The target was a cysteine-rich CPCC domain-containing protein from Rhodobacterales.

Target sequence: MSDKKPNISDMFVTLIAKMEARDLSGAKDIDGWFLCPCCQQPTLTEREEYETCPLCLWIDDGQDDGDADDLLPMSENEQTLTQARANFADHGDRFTADASRDAVVQTPARKAALRYLEEVRAGKPFDIEAFHTRLAKLEEHP

Starting nanobody, numbered sequentially along the chain: DVQLVESGGGLVQPGGSLRLSCAASESISKIKVMAWYRQGPGEQRELVAVIIGKTKIFYADSVKGRFTISRDNAKNMVYLLMSNLRPEDTAVYYCNRNEDAPWGQGTQVTVSS

Here is the predicted structure of the unmutated complex.
């Protein structure tokens, strides 16, 4: 029996089945901001809406711990969540180091947002308003 | 479950445009996937366009560049804007969230020279 390459309709059916099987009712939030599954920061307004996280640039296709090693059909991220998490931990966005150099400008605003998170990890109390003020500067930049 | 009512079909000449509407009986804001399908005479139903979440859109190759899917969650509506219509676009058009959910009556589109 020959292996059949999935056509686009088969990939779409598979994607819908994965979406329907997910249970995100227990998704965590801070003050109504859902945690991005890649960077774990409260950056998303909803889960599984293909919203782009302004910090790590992960596009929220609904993946989380349970399917972090899956590469979804027609993936917008073109990588697994596990890979994206490792990339964020390494250099602050979901892209590989090579792709990041082309896709992400290391502006002062971006450096300040990542530095804020370093300070929180070192013991600074998290302030969601201060965090979102920094995220807004990332989105405003020319 | 959710009742979906298609409308906006009609008779149009080749090169013409139509906008199809899909009205939902309940809020669609929690329904992640909405799609348009079509079934031509003597043919199987085929996927035409999909919108997933806020920004993910897929089109069948046969309609790419000519059709536009969109949704308005506040009005509980999904749309299919069809432009540069061809005779082979003649079909009953259906909206649905997947192939297993109940189908509506559809709306007939006829493109005739």
């Amino acid at each position: 029996m020959s292996d059949k390459k999935p056509n686009i309709s088969d990939m779409f059916v598979t994607l819908i089945a994965k979406m329907e099987a997910r249970d995100l009712s227990g998704a965590k939030d801070i003050d109504g901001w859902f945690l991005c599954p890649c960077c774990q920061q409260p950056t998303l307004t909803e889960r599984e809406e293909y919203e782009t996280c302004p910090l790590c640039l992960w596009i929220d296709d609904g993946q989380d711990d349970g399917d972090a090693d899956d590469l979804l059909p027609m993936s917008e991220n073109e990588q697994t969540l596990t890979q994206a998490r490792a990339n964020f931990a390494d250099h602050g966005d979901r892209f590989t180091a090579d792709a990041s150099r082309d896709a992400v400008v290391q502006t002062p605003a971006r450096k300040a947002a990542l530095r804020y998170l370093e300070e929180v990890r070192a013991g600074k109390p998290f302030d969601i308003e201060a965090f979102h003020t920094r995220l807004a500067k990332l989105e405003e930049h020319p | 479950d959710v009742q979906l009512v298609e409308s906006g079909g009609g008779l149009v000449q080749p090169g013409g445009s139509l906008r199809l509407s899909c009205a939902a009986s309940e809020s669609i804001s929690k329904i992640k996937v909405m799609a348009w399908y079509r079934q031509g005479p003597g043919e199987q139903r085929e996927l035409v366009a999909v919108i997933i979440g806020k920004t993910k859109i897929f089109y069948a190759d046969s309609v790419k560049g000519r059709f536009t899917i969109s949704r308005d969650n506040a009005k509980n509506m999904v749309y299919l804007l069809m432009s540069n219509l061809r005779p082979e676009d003649t079909a009953v058009y259906y909206c649905n969230r997947n192939e297993d959910a109940p189908w509506g009556q559809g709306t007939q589109v006829t493109v005739s020279s």

The structures and binding effects described here are a model's presumably reasonable guesses, not measurements.

## Candidate 1: K56->N

K56->N, in the binder's CDR2, gave a predicted gain. The lysine had rested against target Y50, hydrogen-bonded to the backbone of M74 and formed a salt bridge with E76. Asparagine kept the Y50 and M74 interactions and lay against E76 without the charge pairing. Nearby, binder A35 reached target F12 and binder I52 moved from M19 to L15, while K32 and K54 lost hydrogen bonds. The shorter polar side chain may have let the nanobody settle better against the target's helix. This became the reference.

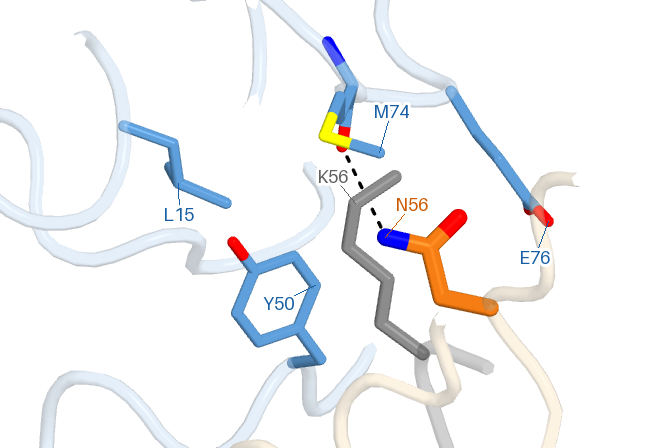
K56->N with target L15, Y50, M74 and E76, showing the old side chain in gray, the new one in orange and target residues in blue. The close-ups each come from a single predicted structure, whose polar contacts are dashed; the discussion ignores those that don't recur across predictions.

## Candidate 2: V33->A/E99->P/D100->Y

The predicted outcome of V33->A/E99->P/D100->Y was essentially unchanged. In CDR1, valine had covered target F12, I16 and M19, whereas alanine reached only F12. The new CDR3 residues merely grazed the helix, and binder I52 picked up target M74. The lost valine contacts may have been dispensable, or their loss offset. The reference stayed.

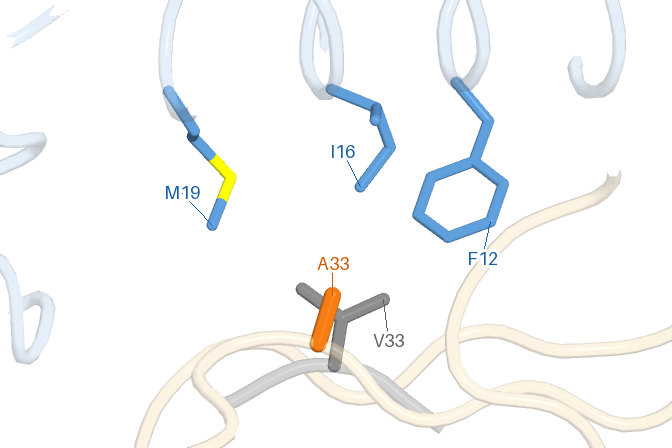
V33->A beside target F12, I16 and M19.

## Candidate 3: N98->A

N98->A underperformed in silico. This CDR3 asparagine had leaned on target I16, which alanine hardly reached, and binder I52 also lost target L15. Looser contact with the helix probably explained the loss, and the mutation was set aside.

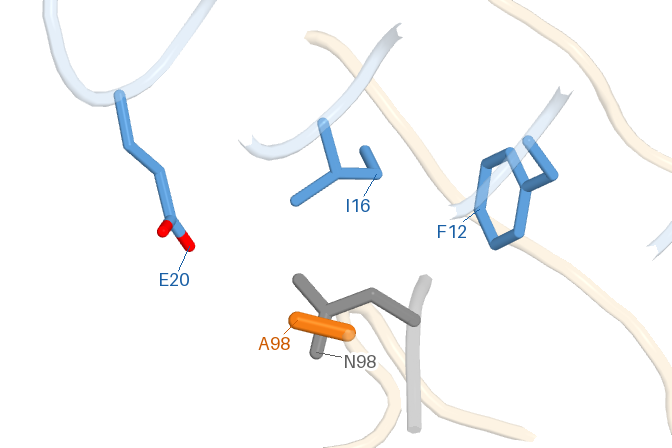
N98->A with target F12, I16 and E20.

## Candidate 4: G53->A

With G53->A, the nanobody was expected to be a stronger binder. The CDR2 glycine had made no consistent contact, but the added methyl group nestled against target E49 and Y50. It seems to have filled a small gap, and may also have steadied the loop. The new reference carried N56 and A53.

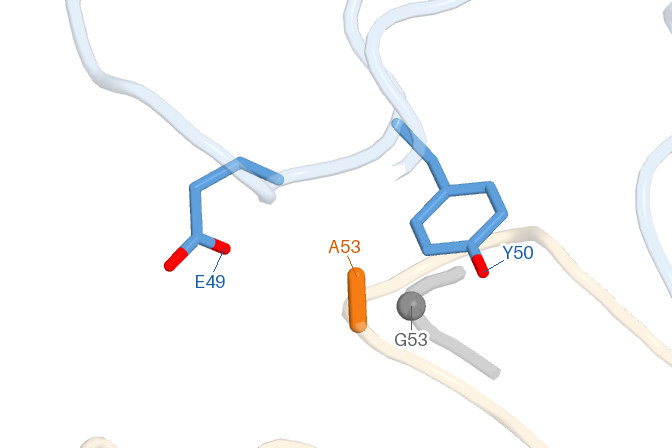
G53->A next to target E49 and Y50.

## Candidate 5: K32->N/F58->L/E99->R

K32->N/F58->L/E99->R produced a large predicted loss, and the nanobody could no longer be placed reliably. In the reference, binder K32 lay along target M19 and E48 and paired with E49, F58 touched target M74, and E99 brushed target S9. Removing a positive charge from an acidic loop is a plausible cause, but the mutations could not be separated. None was kept.

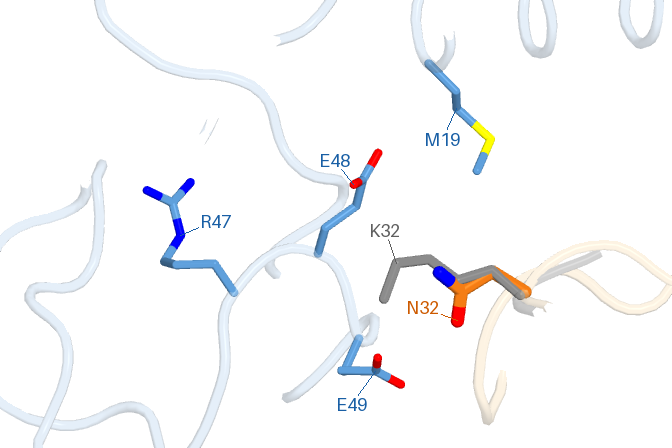
K32->N, laid onto the reference pose, with target M19, R47, E48 and E49.

## Candidate 6: I57->T

I57->T made no appreciable difference in silico. Neither side chain at this CDR2 position engaged the target consistently, which probably explains the indifference. The reference kept isoleucine.

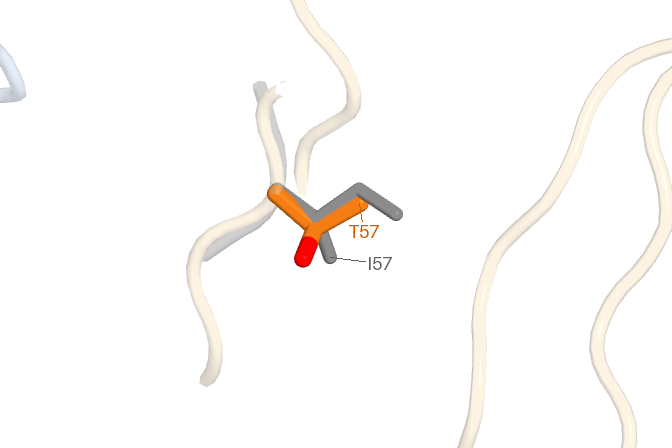
I57->T, with no target residue close enough to be drawn.

## Candidate 7: V33->P/N56->K/F58->N

V33->P/N56->K/F58->N was predicted to diminish binding sharply. Proline kept target I16 but gave up F12 and M19. Binder N58 touched target F12 instead of M74, which binder V50 also lost. K56 regained its salt bridge with target E76, but this did not rescue the combination. Thinner hydrophobic contact and the reversal of an earlier gain may both have contributed, and the candidate was dropped.

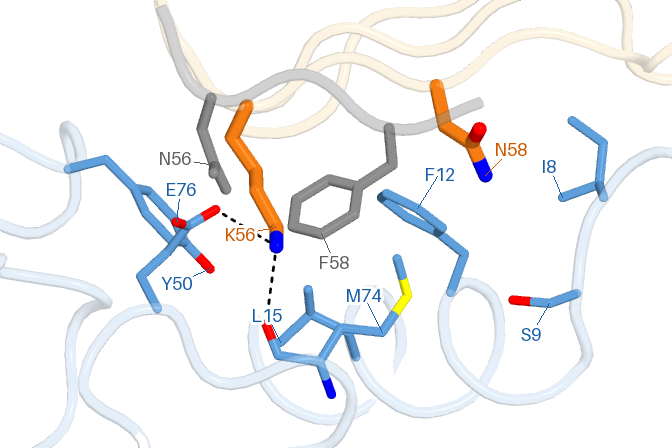
N56->K/F58->N among target I8, S9, F12, L15, Y50, M74 and E76.

## Candidate 8: A35->V

A35->V was expected to make a much weaker binder. The CDR1 alanine had sat against target F12, yet the larger valine scarcely touched it, and the pose shifted. Binder V50, I52 and A53 lost target M74, L15 and Y50, respectively. New polar links, from binder K54 to target E46 and binder N98 to target E20, did not compensate. Apparently there was no room for a branched side chain here, so alanine stayed.

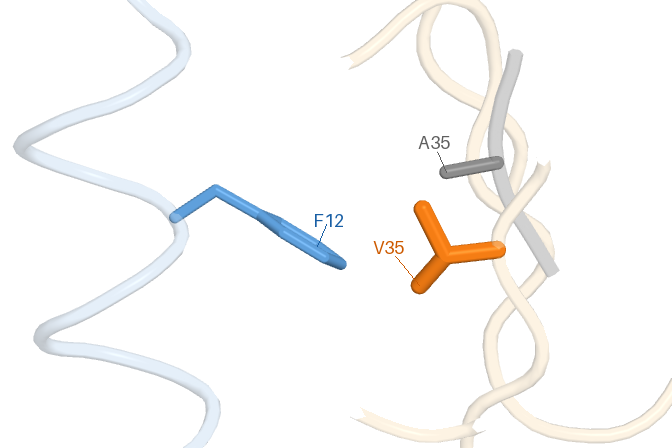
A35->V beside target F12.

## Candidate 9: V50->D

V50->D underperformed badly in silico, leaving no credible binding mode. The CDR2 valine had lain against target F12 and M74. A carboxylate between those nonpolar side chains would probably lose its water without finding a partner. The reference was unchanged.

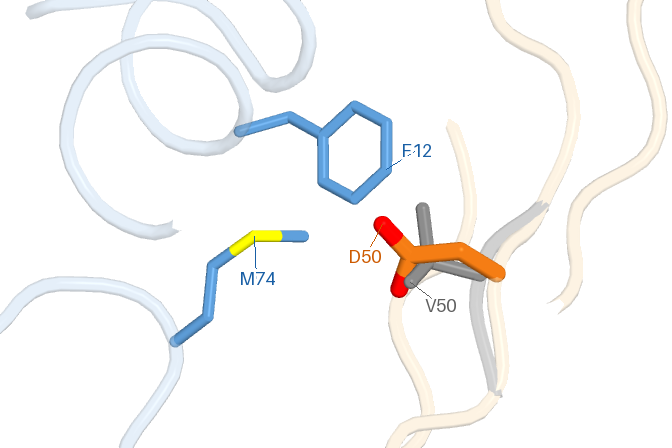
V50->D, overlaid on the reference pose, with target F12 and M74.

## Candidate 10: A53->R

A large predicted loss followed A53->R. Arginine formed a salt bridge with target E49 but lost alanine's contact with Y50, while binder K32 switched its own bridge from E49 to E48. The long side chain seems to have competed for an acid that was already paired, in a space better suited to a methyl group. It was not kept.

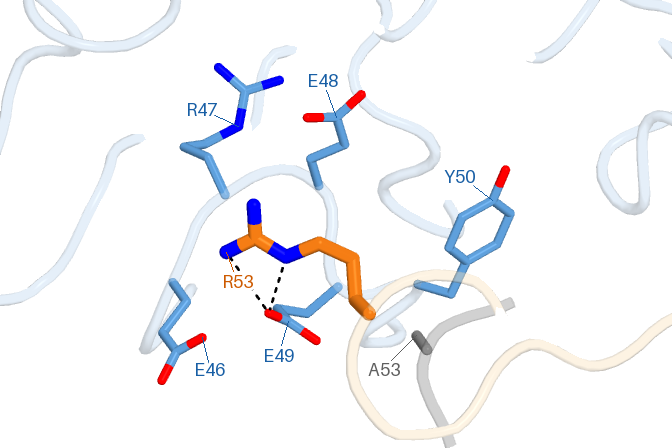
A53->R with target E46, R47, E48, E49 and Y50.

## Candidate 11: A53->S/N56->K/F58->Y

A53->S/N56->K/F58->Y fell far below the reference in silico. Serine hydrogen-bonded to target E49 and the E48 backbone but left Y50. Lysine traded the hydrogen bond to target M74 for the E76 salt bridge, while tyrosine stayed against M74. Binder A35, L47 and V50 lost target F12, I8 and M74, respectively. Polar contacts seem to have come at the expense of nonpolar fit, though no single mutation could be blamed. The reference stood.

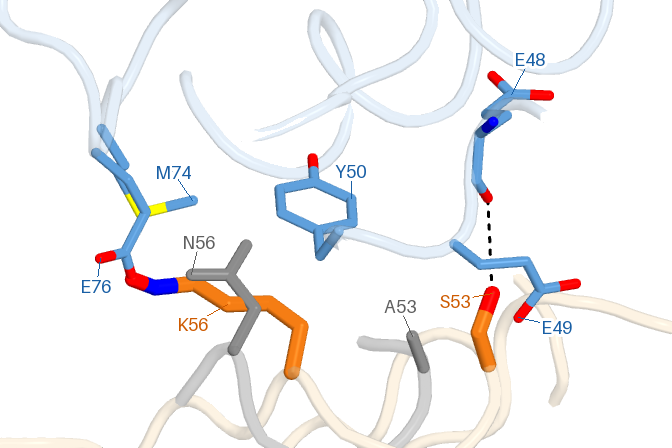
A53->S/N56->K with target E48, E49, Y50, M74 and E76.

## Candidate 12: V33->A/F58->V/N98->A

V33->A/F58->V/N98->A was predicted to boost binding. A33 retained target F12 while releasing I16 and M19, V58 still met target M74, and A98 was peripheral, as N98 had been in this reference. Binder I52 gained M74 as binder V50 lost it. Smaller side chains may have eased the fit, but the contacts did not clearly explain the gain. N98->A alone had been unfavorable in an earlier background, and the credit could not be divided. All three mutations entered the reference.

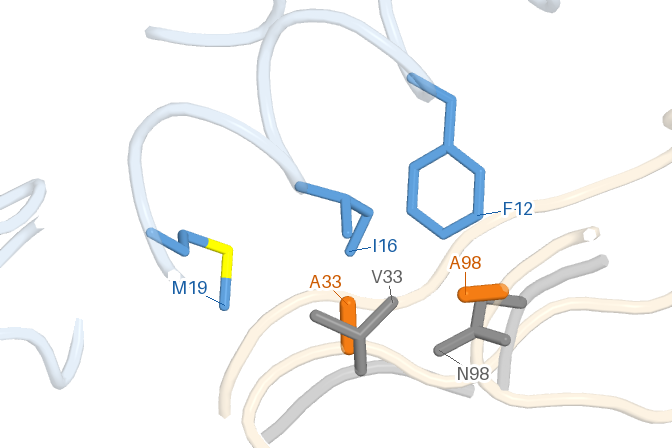
V33->A/N98->A near target F12, I16 and M19.

## Candidate 13: K32->P/A35->V/I52->N

K32->P/A35->V/I52->N was expected to bind far more weakly, and no dependable pose emerged. The mutations removed the lysine paired with target E49, enlarged the alanine facing F12, and put a polar group where isoleucine had met L15, Y50 and M74. Any might have contributed, and A35->V had already been costly alone. All were discarded.

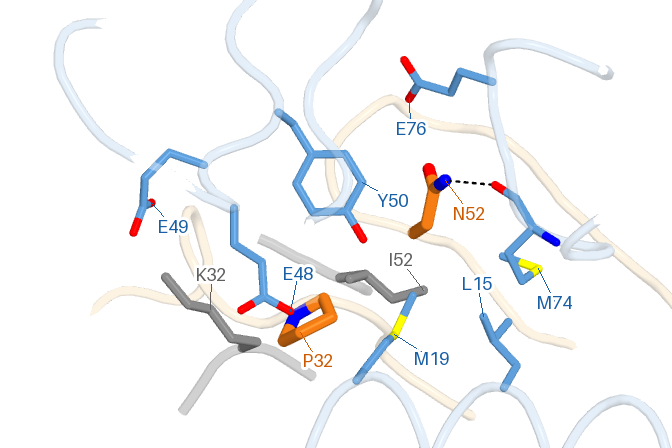
K32->P/I52->N with target L15, M19, E48, E49, Y50, M74 and E76.

## Candidate 14: N56->I

N56->I brought a steep predicted loss, with no trustworthy placement on the target. Asparagine had touched target Y50 and hydrogen-bonded to the M74 backbone. Isoleucine's branched, nonpolar side chain cannot donate such a bond. Together with the lysine results, this suggested a preference for a compact donor, and N56 was retained.

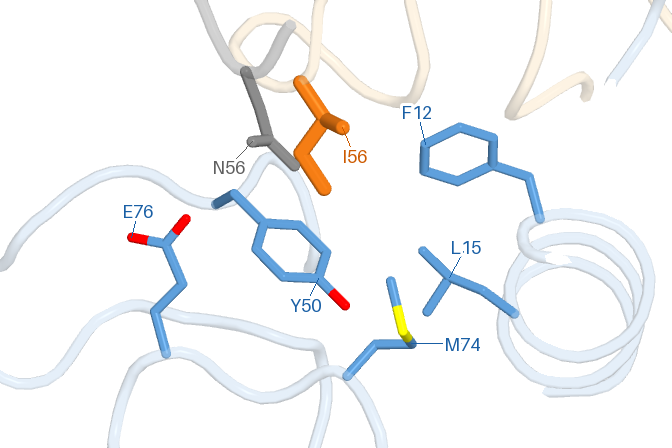
N56->I among target F12, L15, Y50, M74 and E76.

## Candidate 15: I52->T

I52->T was predicted to diminish binding greatly, and the complex became uncertain. The CDR2 isoleucine had spanned target L15, Y50 and M74, linking the helix, strand and loop. Threonine is also branched, but was probably too short and polar to fill that hydrophobic site. Isoleucine stayed.

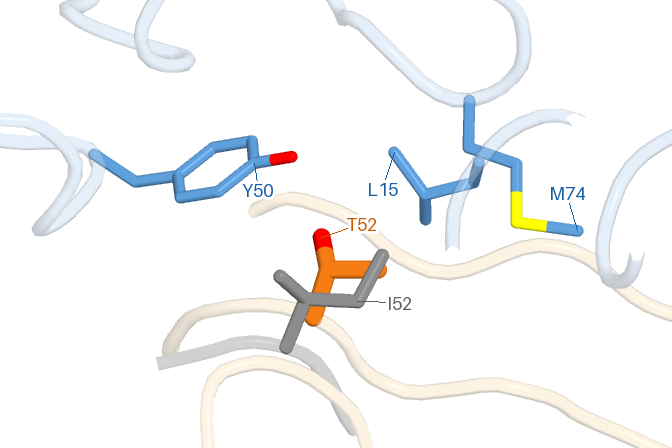
I52->T with target L15, Y50 and M74.

## Candidate 16: R97->M

R97->M was expected to be a weaker binder than the reference. The CDR3 arginine had only skimmed target F12 and I16, and methionine skimmed I16 alone. Such marginal contacts did not explain the loss, though the charge may have mattered on this acidic target. Arginine was kept.

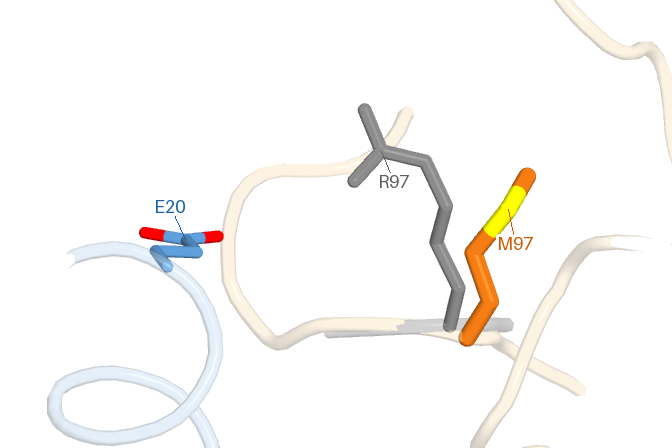
R97->M with target E20.

## Candidate 17: E99->L

E99->L underperformed in silico. The CDR3 glutamate had hydrogen-bonded to target S9, whereas leucine rested against V13. The nonpolar contact apparently did not repay the lost bond in this background, although proline had been tolerated in an earlier combination. The reference kept E99.

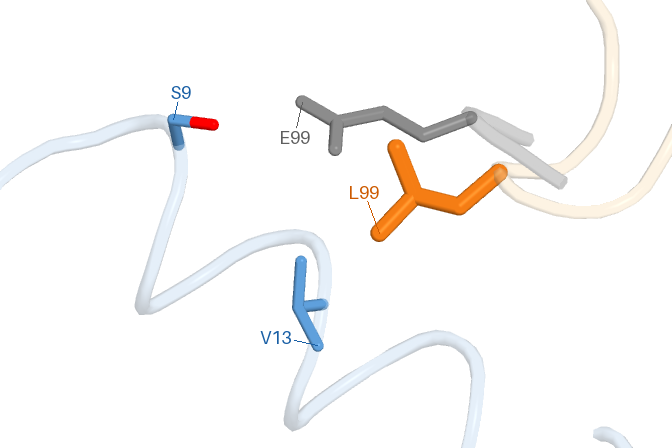
E99->L beside target S9 and V13.

## The final design

Candidate 12 was the best overall, carrying V33->A/G53->A/K56->N/F58->V/N98->A. It far outperformed the starting nanobody in silico, and its interface was predicted with confidence.

Final sequence: DVQLVESGGGLVQPGGSLRLSCAASESISKIKAMAWYRQGPGEQRELVAVIIAKTNIVYADSVKGRFTISRDNAKNMVYLLMSNLRPEDTAVYYCNRAEDAPWGQGTQVTVSS

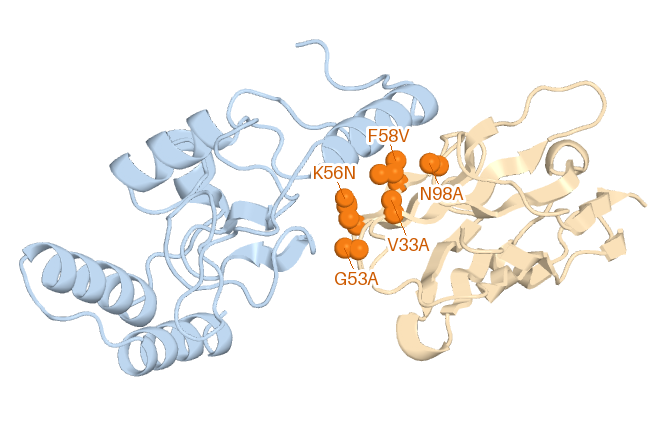
The final complex, with the target in pale blue, the binder in pale orange and side chains that differ from the start as orange spheres.

## What this target wants

The predictions favored a close nonpolar fit around target F12 and the neighboring L15, Y50 and M74. Binder A33, A35, V50 and framework L47 surrounded F12, with L47 also reaching I8 and S9. Position 35 favored a very small side chain, position 50 a nonpolar one, and position 52 a hydrophobe large enough to span L15, Y50 and M74. Alanine suited the gap at binder position 53, beside target E49 and Y50, and valine sufficed at position 58 against M74.

Around that core, the predictions favored a compact hydrogen-bond donor at binder position 56 for the target's M74 backbone, E99 for target S9, and keeping R97. Binder K32, paired with target E49, also looked worth preserving, although it was never mutated alone. They disfavored bulk at binder positions 35 and 53, charge or polarity at 50 and 52, isoleucine at 56, and extra salt bridges gained at the expense of the nonpolar fit.